Biochemist: Which surface does this 74-residue minibinder cover on its target, a DUF3846 domain-containing protein from Bacillota?

Target: MKNTITALKIAPHKAPEEIEIINSLAALQKEVNGHIEVAYPFVDNVGLVMNEDGKFNGMALNRALRTADGEMYDIVAGTFLVVGLGEEDFCSLTDMQLNTYKEMFRAPEVFAWIDQQIIAIPEK

Starting binder: SPAEIYERYLEKLEEVAERRMKKLSDPKEREEVAASLFGPFLRVLPVYKKADPALDVDKSKKEVKEMLQKIANQ

Modelled complex:
């Protein structure tokens, strides 16, 4: 039976928003405006649900992905969700996970191109 | 690794290009798709250069342009 899960929604130019979402493909696709791709950039049991074509269809650049040392190594385009990873399906984020990723993605970012380099600047 | 992340981006870019151009019979439409993909590539290439300083930006631009043109001409 499908139930809602607690996730974080991270839209361009906005701080993370805690949401309740139906754990279904259709609901996930609606939030990211298209077919989904899931990335696992962290050791933690979470996934990033994003538009599979976001970097190819001109969606706004949203957040940098960074190493533990703070160095940017990738970027997410468009709205994405942070979801918990259960044994067989997505699940709700724990309170600790909510706090961790709210802090990680707290500040909306803008991206500037300077001298063939890109920098991520906190918007607020 | 940083180089592997860029390689996966390139593999996906090639896959997207093939998927979008495969269904187009008009060479002009295929060239328009190639152009529409080159812009987003140029926008994100600096991210991958920042992560991998050994990445040769000029070589990468040339190789991607050639790959997109090759697919457009198929």
């Amino acid at each position: 039976m499908k139930n809602t899960i607690t996730a974080l929604k991270i839209a361009p130019h906005k701080a993370p928003e805690e949401i309740e979402i139906i754990n279904s493909l259709a609901a996930l696709q609606k939030e990211v405006n298209g077919h989904i791709e899931v990335a696992y950039p962290f050791v933690d049991n979470v996934g990033l649900v994003m538009n599979e074509d976001g970097k190819f269809n001109g969606m706004a650049l949203n957040r940098a992905l960074r190493t533990a040392d703070g160095e940017m190594y990738d970027i997410v385009a468009g709205t994405f969700l942070v979801v918990g990873l259960g044994e067989e399906d997505f699940c709700s984020l724990t309170d600790m996970q909510l706090n961790t990723y709210k802090e990680m993605f707290r500040a909306p970012e803008v991206f500037a191109w300077i001298d063939q380099q890109i920098i991520a600047i906190p918007e607020k | 690794s940083p180089a592997e992340i860029y390689e996966r981006y390139l593999e996906k870019l090639e896959e997207v290009a093939e998927r979008r151009m495969k269904k187009l019979s008009d060479p002009k439409e295929r060239e328009e798709v190639a152009a529409s993909l080159f812009g987003p590539f140029l926008r994100v290439l600096p991210v991958y250069k920042k992560a991998d300083p050994a990445l040769d930006v000029d070589k990468s631009k040339k190789e991607v342009k050639e790959m997109l043109q090759k697919i457009a001409n198929q």

Structural biologist: Two binder helices cover the target loop bearing Asp53, Lys55 and Phe56, along with strand residues Tyr73 to Ile75, Trp113 and Ile118. All structures and outcomes here are computed, with no experimental confirmation. Each mutant is compared with the template, the best design so far.

Biochemist: What does Y48F do?

Structural biologist: Binder Tyr48, on helix 2, hydrogen-bonds to target Lys55 and Asp74. The mutant scores far below the template and cannot be placed reliably. Only the hydroxyl is removed, so its bonds probably matter greatly.

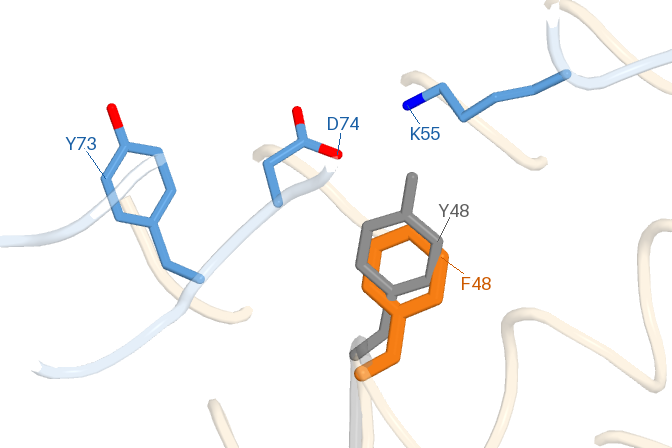
Y48F overlaid on the template's pose, with the old side chain gray, the new one orange, and target Lys55, Tyr73 and Asp74 blue. The close-ups each come from a single predicted structure, whose polar contacts are dashed; the text goes by what most predictions agree on, which may be fewer bonds.

Biochemist: And L37I with V44H?

Structural biologist: On helix 2, Leu37 grazes target Phe56, while Val44 brushes target Lys55, Leu61 and Ile75. This mutant is expected to be a much weaker binder. Its position is uncertain. Polar histidine may suit those greasy neighbors poorly, but either mutation could be responsible.

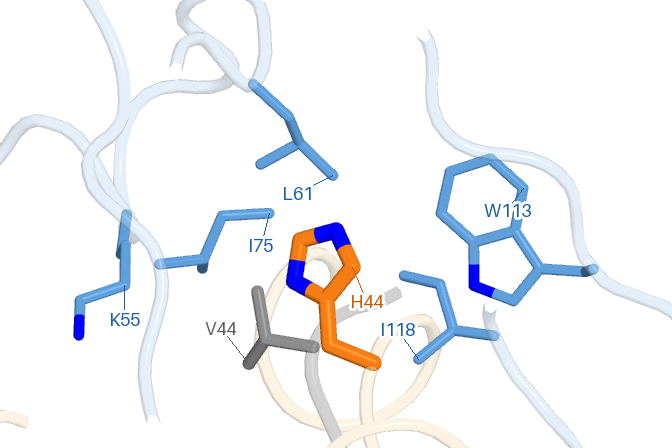
V44H overlaid on the template's pose, near target Lys55, Leu61 and Ile75.

Biochemist: What about K12R with R43Y?

Structural biologist: Lys12, on helix 1, forms a salt bridge with target Glu37, bonds to the Glu52 backbone and touches Phe56. Arg43, on helix 2, bonds to the target's Met59 backbone and lies against Leu61 and Trp113. The pair is inferior by the score. Binder Arg12 adds a bridge to target Asp53, and binder Arg20 a bond to target Asn57, but Tyr43 keeps only a backbone bond to target Trp113. Those losses probably outweigh the gains.

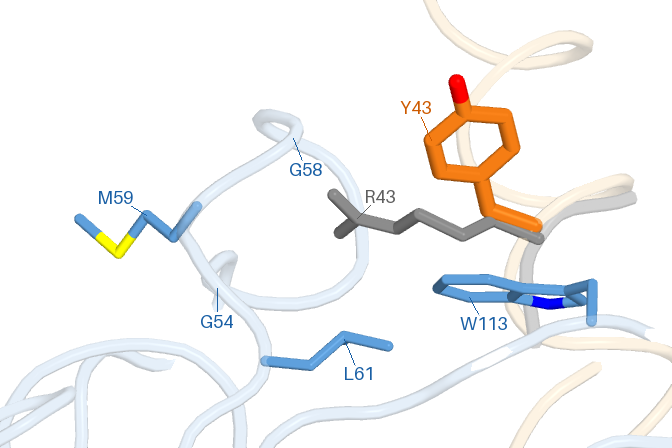
R43Y beside target Met59, Leu61 and Trp113.

Biochemist: And K12Y with R43P?

Structural biologist: These replace the same two charged side chains, and the result falls far below the template in score. No dependable arrangement emerges. Proline may distort helix 2, and tyrosine cannot form a salt bridge, but their effects are inseparable here.

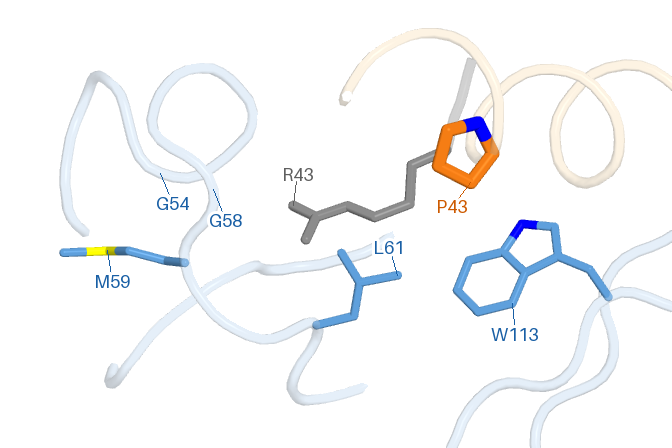
R43P overlaid on the template's pose, near target Met59, Leu61 and Trp113.

Biochemist: How does R43L fare with P46F?

Structural biologist: Besides Arg43, this replaces Pro46, which rests against target Trp113, Gln117 and Ile118. By the score it is far inferior, and its placement is unresolved. Lost arginine bonding or crowding by phenylalanine could contribute.

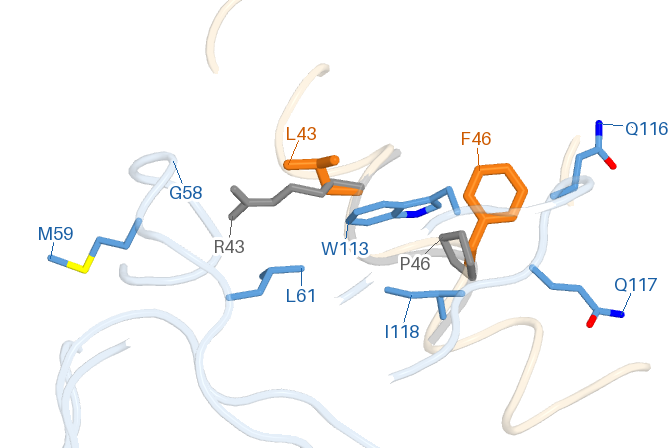
R43L and P46F with target Met59, Leu61, Trp113 and Ile118.

Biochemist: What about R43M alone?

Structural biologist: That isolates the arginine contacting target Met59, Leu61 and Trp113. A weaker binder is expected. Methionine only skims target Leu61 and Ile118, suggesting that a long hydrophobic chain cannot replace arginine's hydrogen-bonding tip.

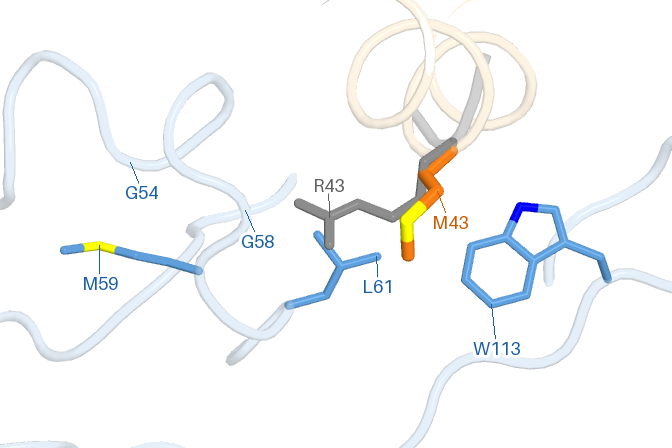
R43M beside target Met59, Leu61 and Trp113.

Biochemist: What happens with I5T?

Structural biologist: Ile5, early in helix 1, leans on target Tyr73. The mutant scores far above the template and takes its place. Thr5 sits against target Asp74 instead. A smaller, polar side chain may suit that acidic neighbor, though the contacts hardly explain so large a gain.

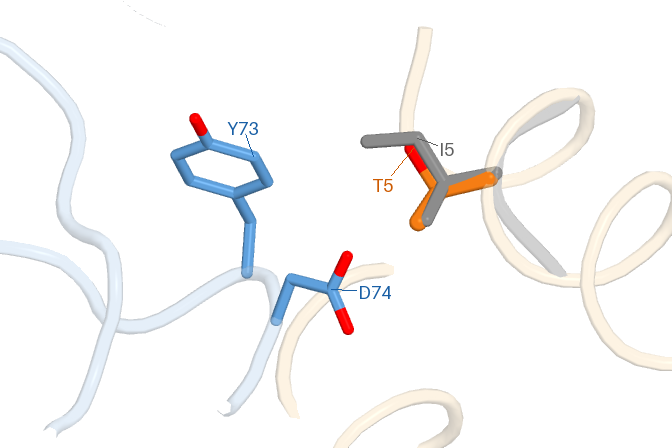
I5T with target Tyr73 and Asp74.

Biochemist: With Thr5 carried forward, what does A51E do?

Structural biologist: Ala51, on helix 2, touches target Tyr73. The mutant is expected to be a far weaker binder, and has no trustworthy modelled position. Glutamate may be too large, or be repelled by nearby target Glu71.

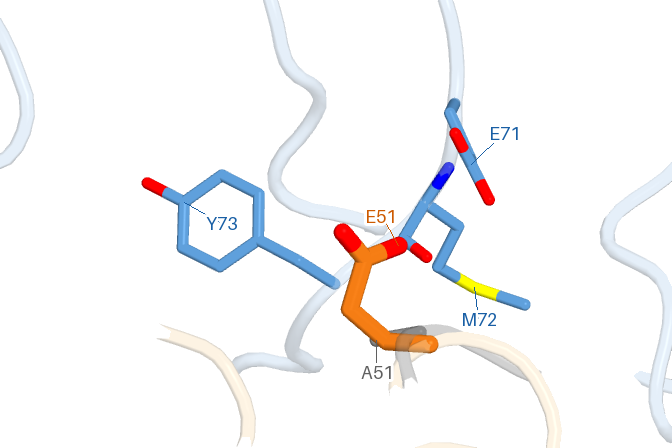
A51E near target Glu71, Met72 and Tyr73.

Biochemist: And G39E with P40A?

Structural biologist: Both lie in helix 2, where Gly39 has no consistent partner and Pro40 lightly brushes target Lys55 and Phe56. The pair is superior by the score, so both join the template. Their own contacts stay similar, while binder Arg20 now meets target Phe56. Replacing glycine and proline may steady the helix, though neither mutation can be credited alone.

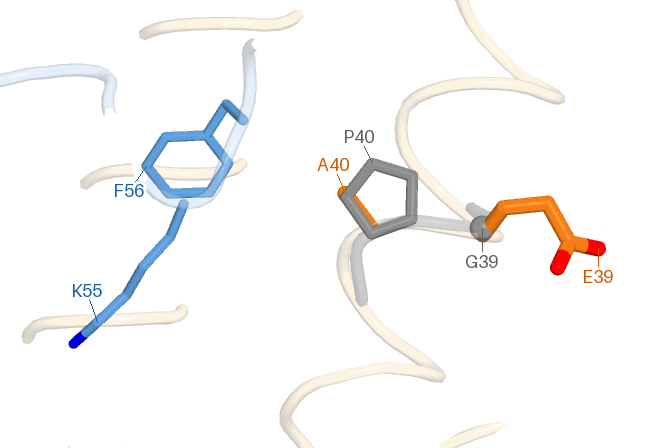
P40A and G39E with target Lys55 and Phe56.

Biochemist: What about V47N with Y48W?

Structural biologist: Val47 nestles among target Met72, Asp74, Ile75 and Ile118, beside the binder's hydrogen-bonding Tyr48. This scores far below the template, with no reliable placement. Asparagine probably suits that largely hydrophobic patch poorly, and tryptophan lacks tyrosine's hydroxyl. Either could matter.

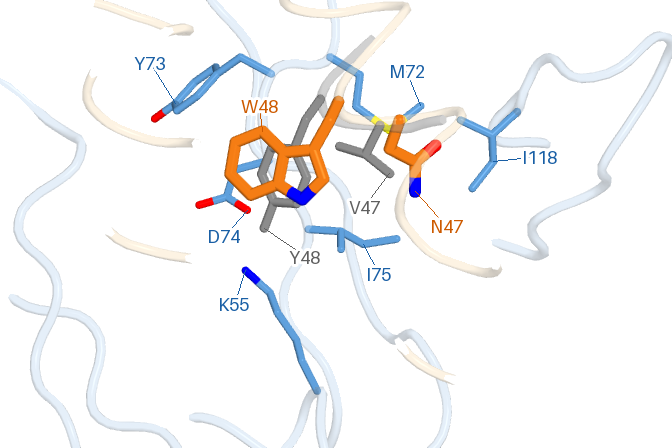
V47N and Y48W overlaid on the template's pose, near target Lys55, Met72, Asp74 and Ile75.

Biochemist: How does Y48R compare?

Structural biologist: It again replaces the tyrosine linking target Lys55 and Asp74, and is greatly inferior by the score. The new contacts are uncertain. Arginine could pair with the aspartate, but might repel the lysine.

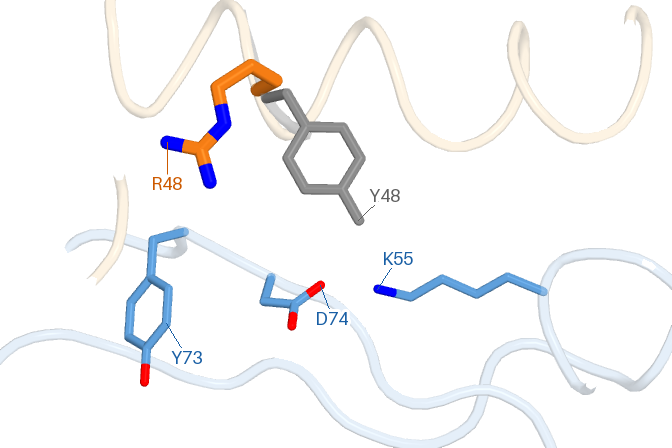
Y48R with target Lys55, Tyr73 and Asp74.

Biochemist: And Y48Q?

Structural biologist: The tyrosine's two partners are now offered a neutral amide. A much weaker binder is expected, again without a settled position. Hydrogen-bonding ability alone seems insufficient, perhaps because tyrosine's ring holds its hydroxyl at a particular distance.

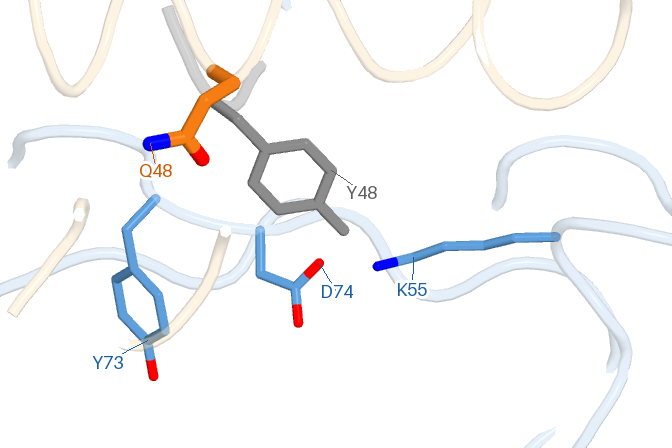
Y48Q with target Lys55, Tyr73 and Asp74.

Biochemist: What does P46L do?

Structural biologist: In this template, Pro46 contacts target Trp113 and Ile118. The mutant scores about level, so proline stays. Leucine also reaches target Gln116 and Gln117, while binder Lys12 shifts its salt bridge from target Glu52 to Glu37. The extra contact apparently adds little.

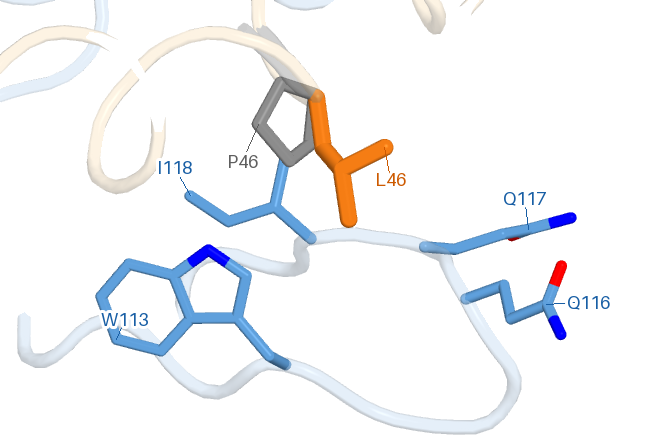
P46L with target Trp113, Gln116, Gln117 and Ile118.

Biochemist: And A40D with K61I?

Structural biologist: Ala40 grazes target Lys55 and Phe56, while binder Lys61, on helix 3, makes no lasting contact. The mutant scores far below the template. Asp40 bonds to the backbone of target Asn57 and Gly58, and binder Ile61 remains uninvolved, but binder Arg43 loses target Trp113. Burying a charge may cost more than the new bonds repay, although K61I could contribute.

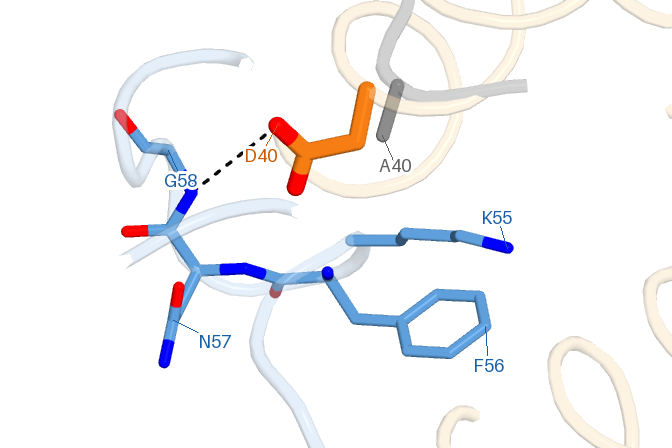
A40D with target Lys55, Phe56, Asn57 and Gly58.

Biochemist: What happens with L37P?

Structural biologist: The template's Leu37 rests against target Phe56. This mutant is inferior by the score. Proline loses that contact, and binder Arg20 lets go of target Asp53 and Phe56, possibly because helix 2 is distorted.

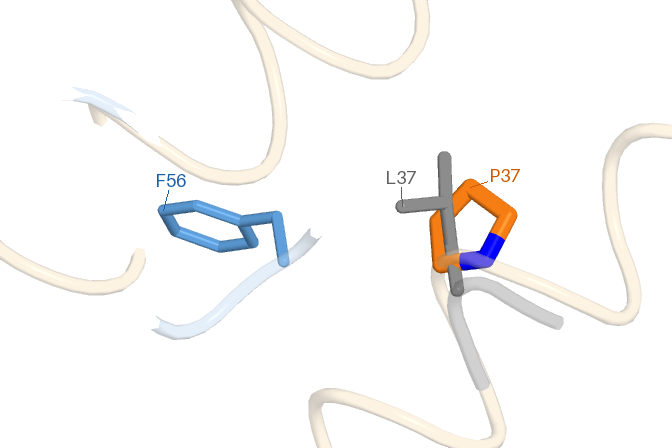
L37P beside target Phe56.

Biochemist: And Y9N with A51V?

Structural biologist: Tyr9, on helix 1, lies against target Lys55 and Phe56, and binder Ala51 against target Tyr73. The mutant is expected to be a far weaker binder. Asn9 hydrogen-bonds to target Lys55 but loses Phe56, while valine keeps alanine's partner. Despite some new contacts elsewhere, binder Arg20 loses target Asp53 and Phe56, and binder Val47 loses target Met72. The missing ring or valine's bulk may shift the interface.

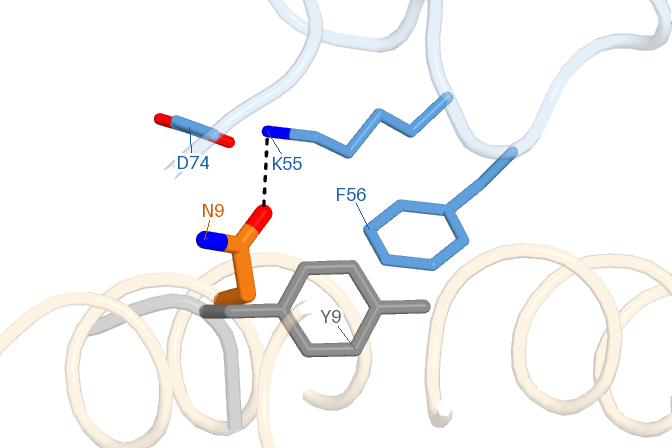
Y9N with target Lys55, Phe56 and Asp74.

Biochemist: Which design is best overall?

Structural biologist: The one carrying I5T, G39E and P40A, which scores far above the start and has a confidently predicted interface.

Its sequence is: SPAETYERYLEKLEEVAERRMKKLSDPKEREEVAASLFEAFLRVLPVYKKADPALDVDKSKKEVKEMLQKIANQ

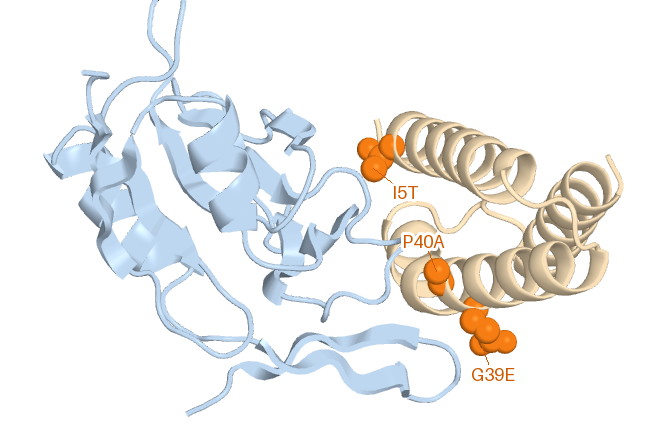
The whole final complex, with the target pale blue, the binder pale orange, and the I5T, G39E and P40A side chains as orange spheres.

Biochemist: So what does this target want from a binder?

Structural biologist: The predictions favor surrounding target Phe56 with hydrophobic side chains, here binder Tyr9, Leu13, Val16 and Leu37, while the binder's basic Lys12, Arg19 and Arg20 pair with target Asp53. On helix 2, they favor tyrosine at 48 to link target Lys55 and Asp74, and arginine at 43 to reach the target's Met59 backbone. Hydrophobic Val47 and small Ala51 complete that face of the binder, although Val47 is never changed alone.

They also favor small, polar threonine at binder position 5, and helix-friendly glutamate and alanine together at 39 and 40, while 46 accepts proline or leucine. They disfavor replacing Tyr48 or Arg43, putting proline at 37 or glutamate at 51, and, less certainly, placing polar side chains at 40, 44 or 47.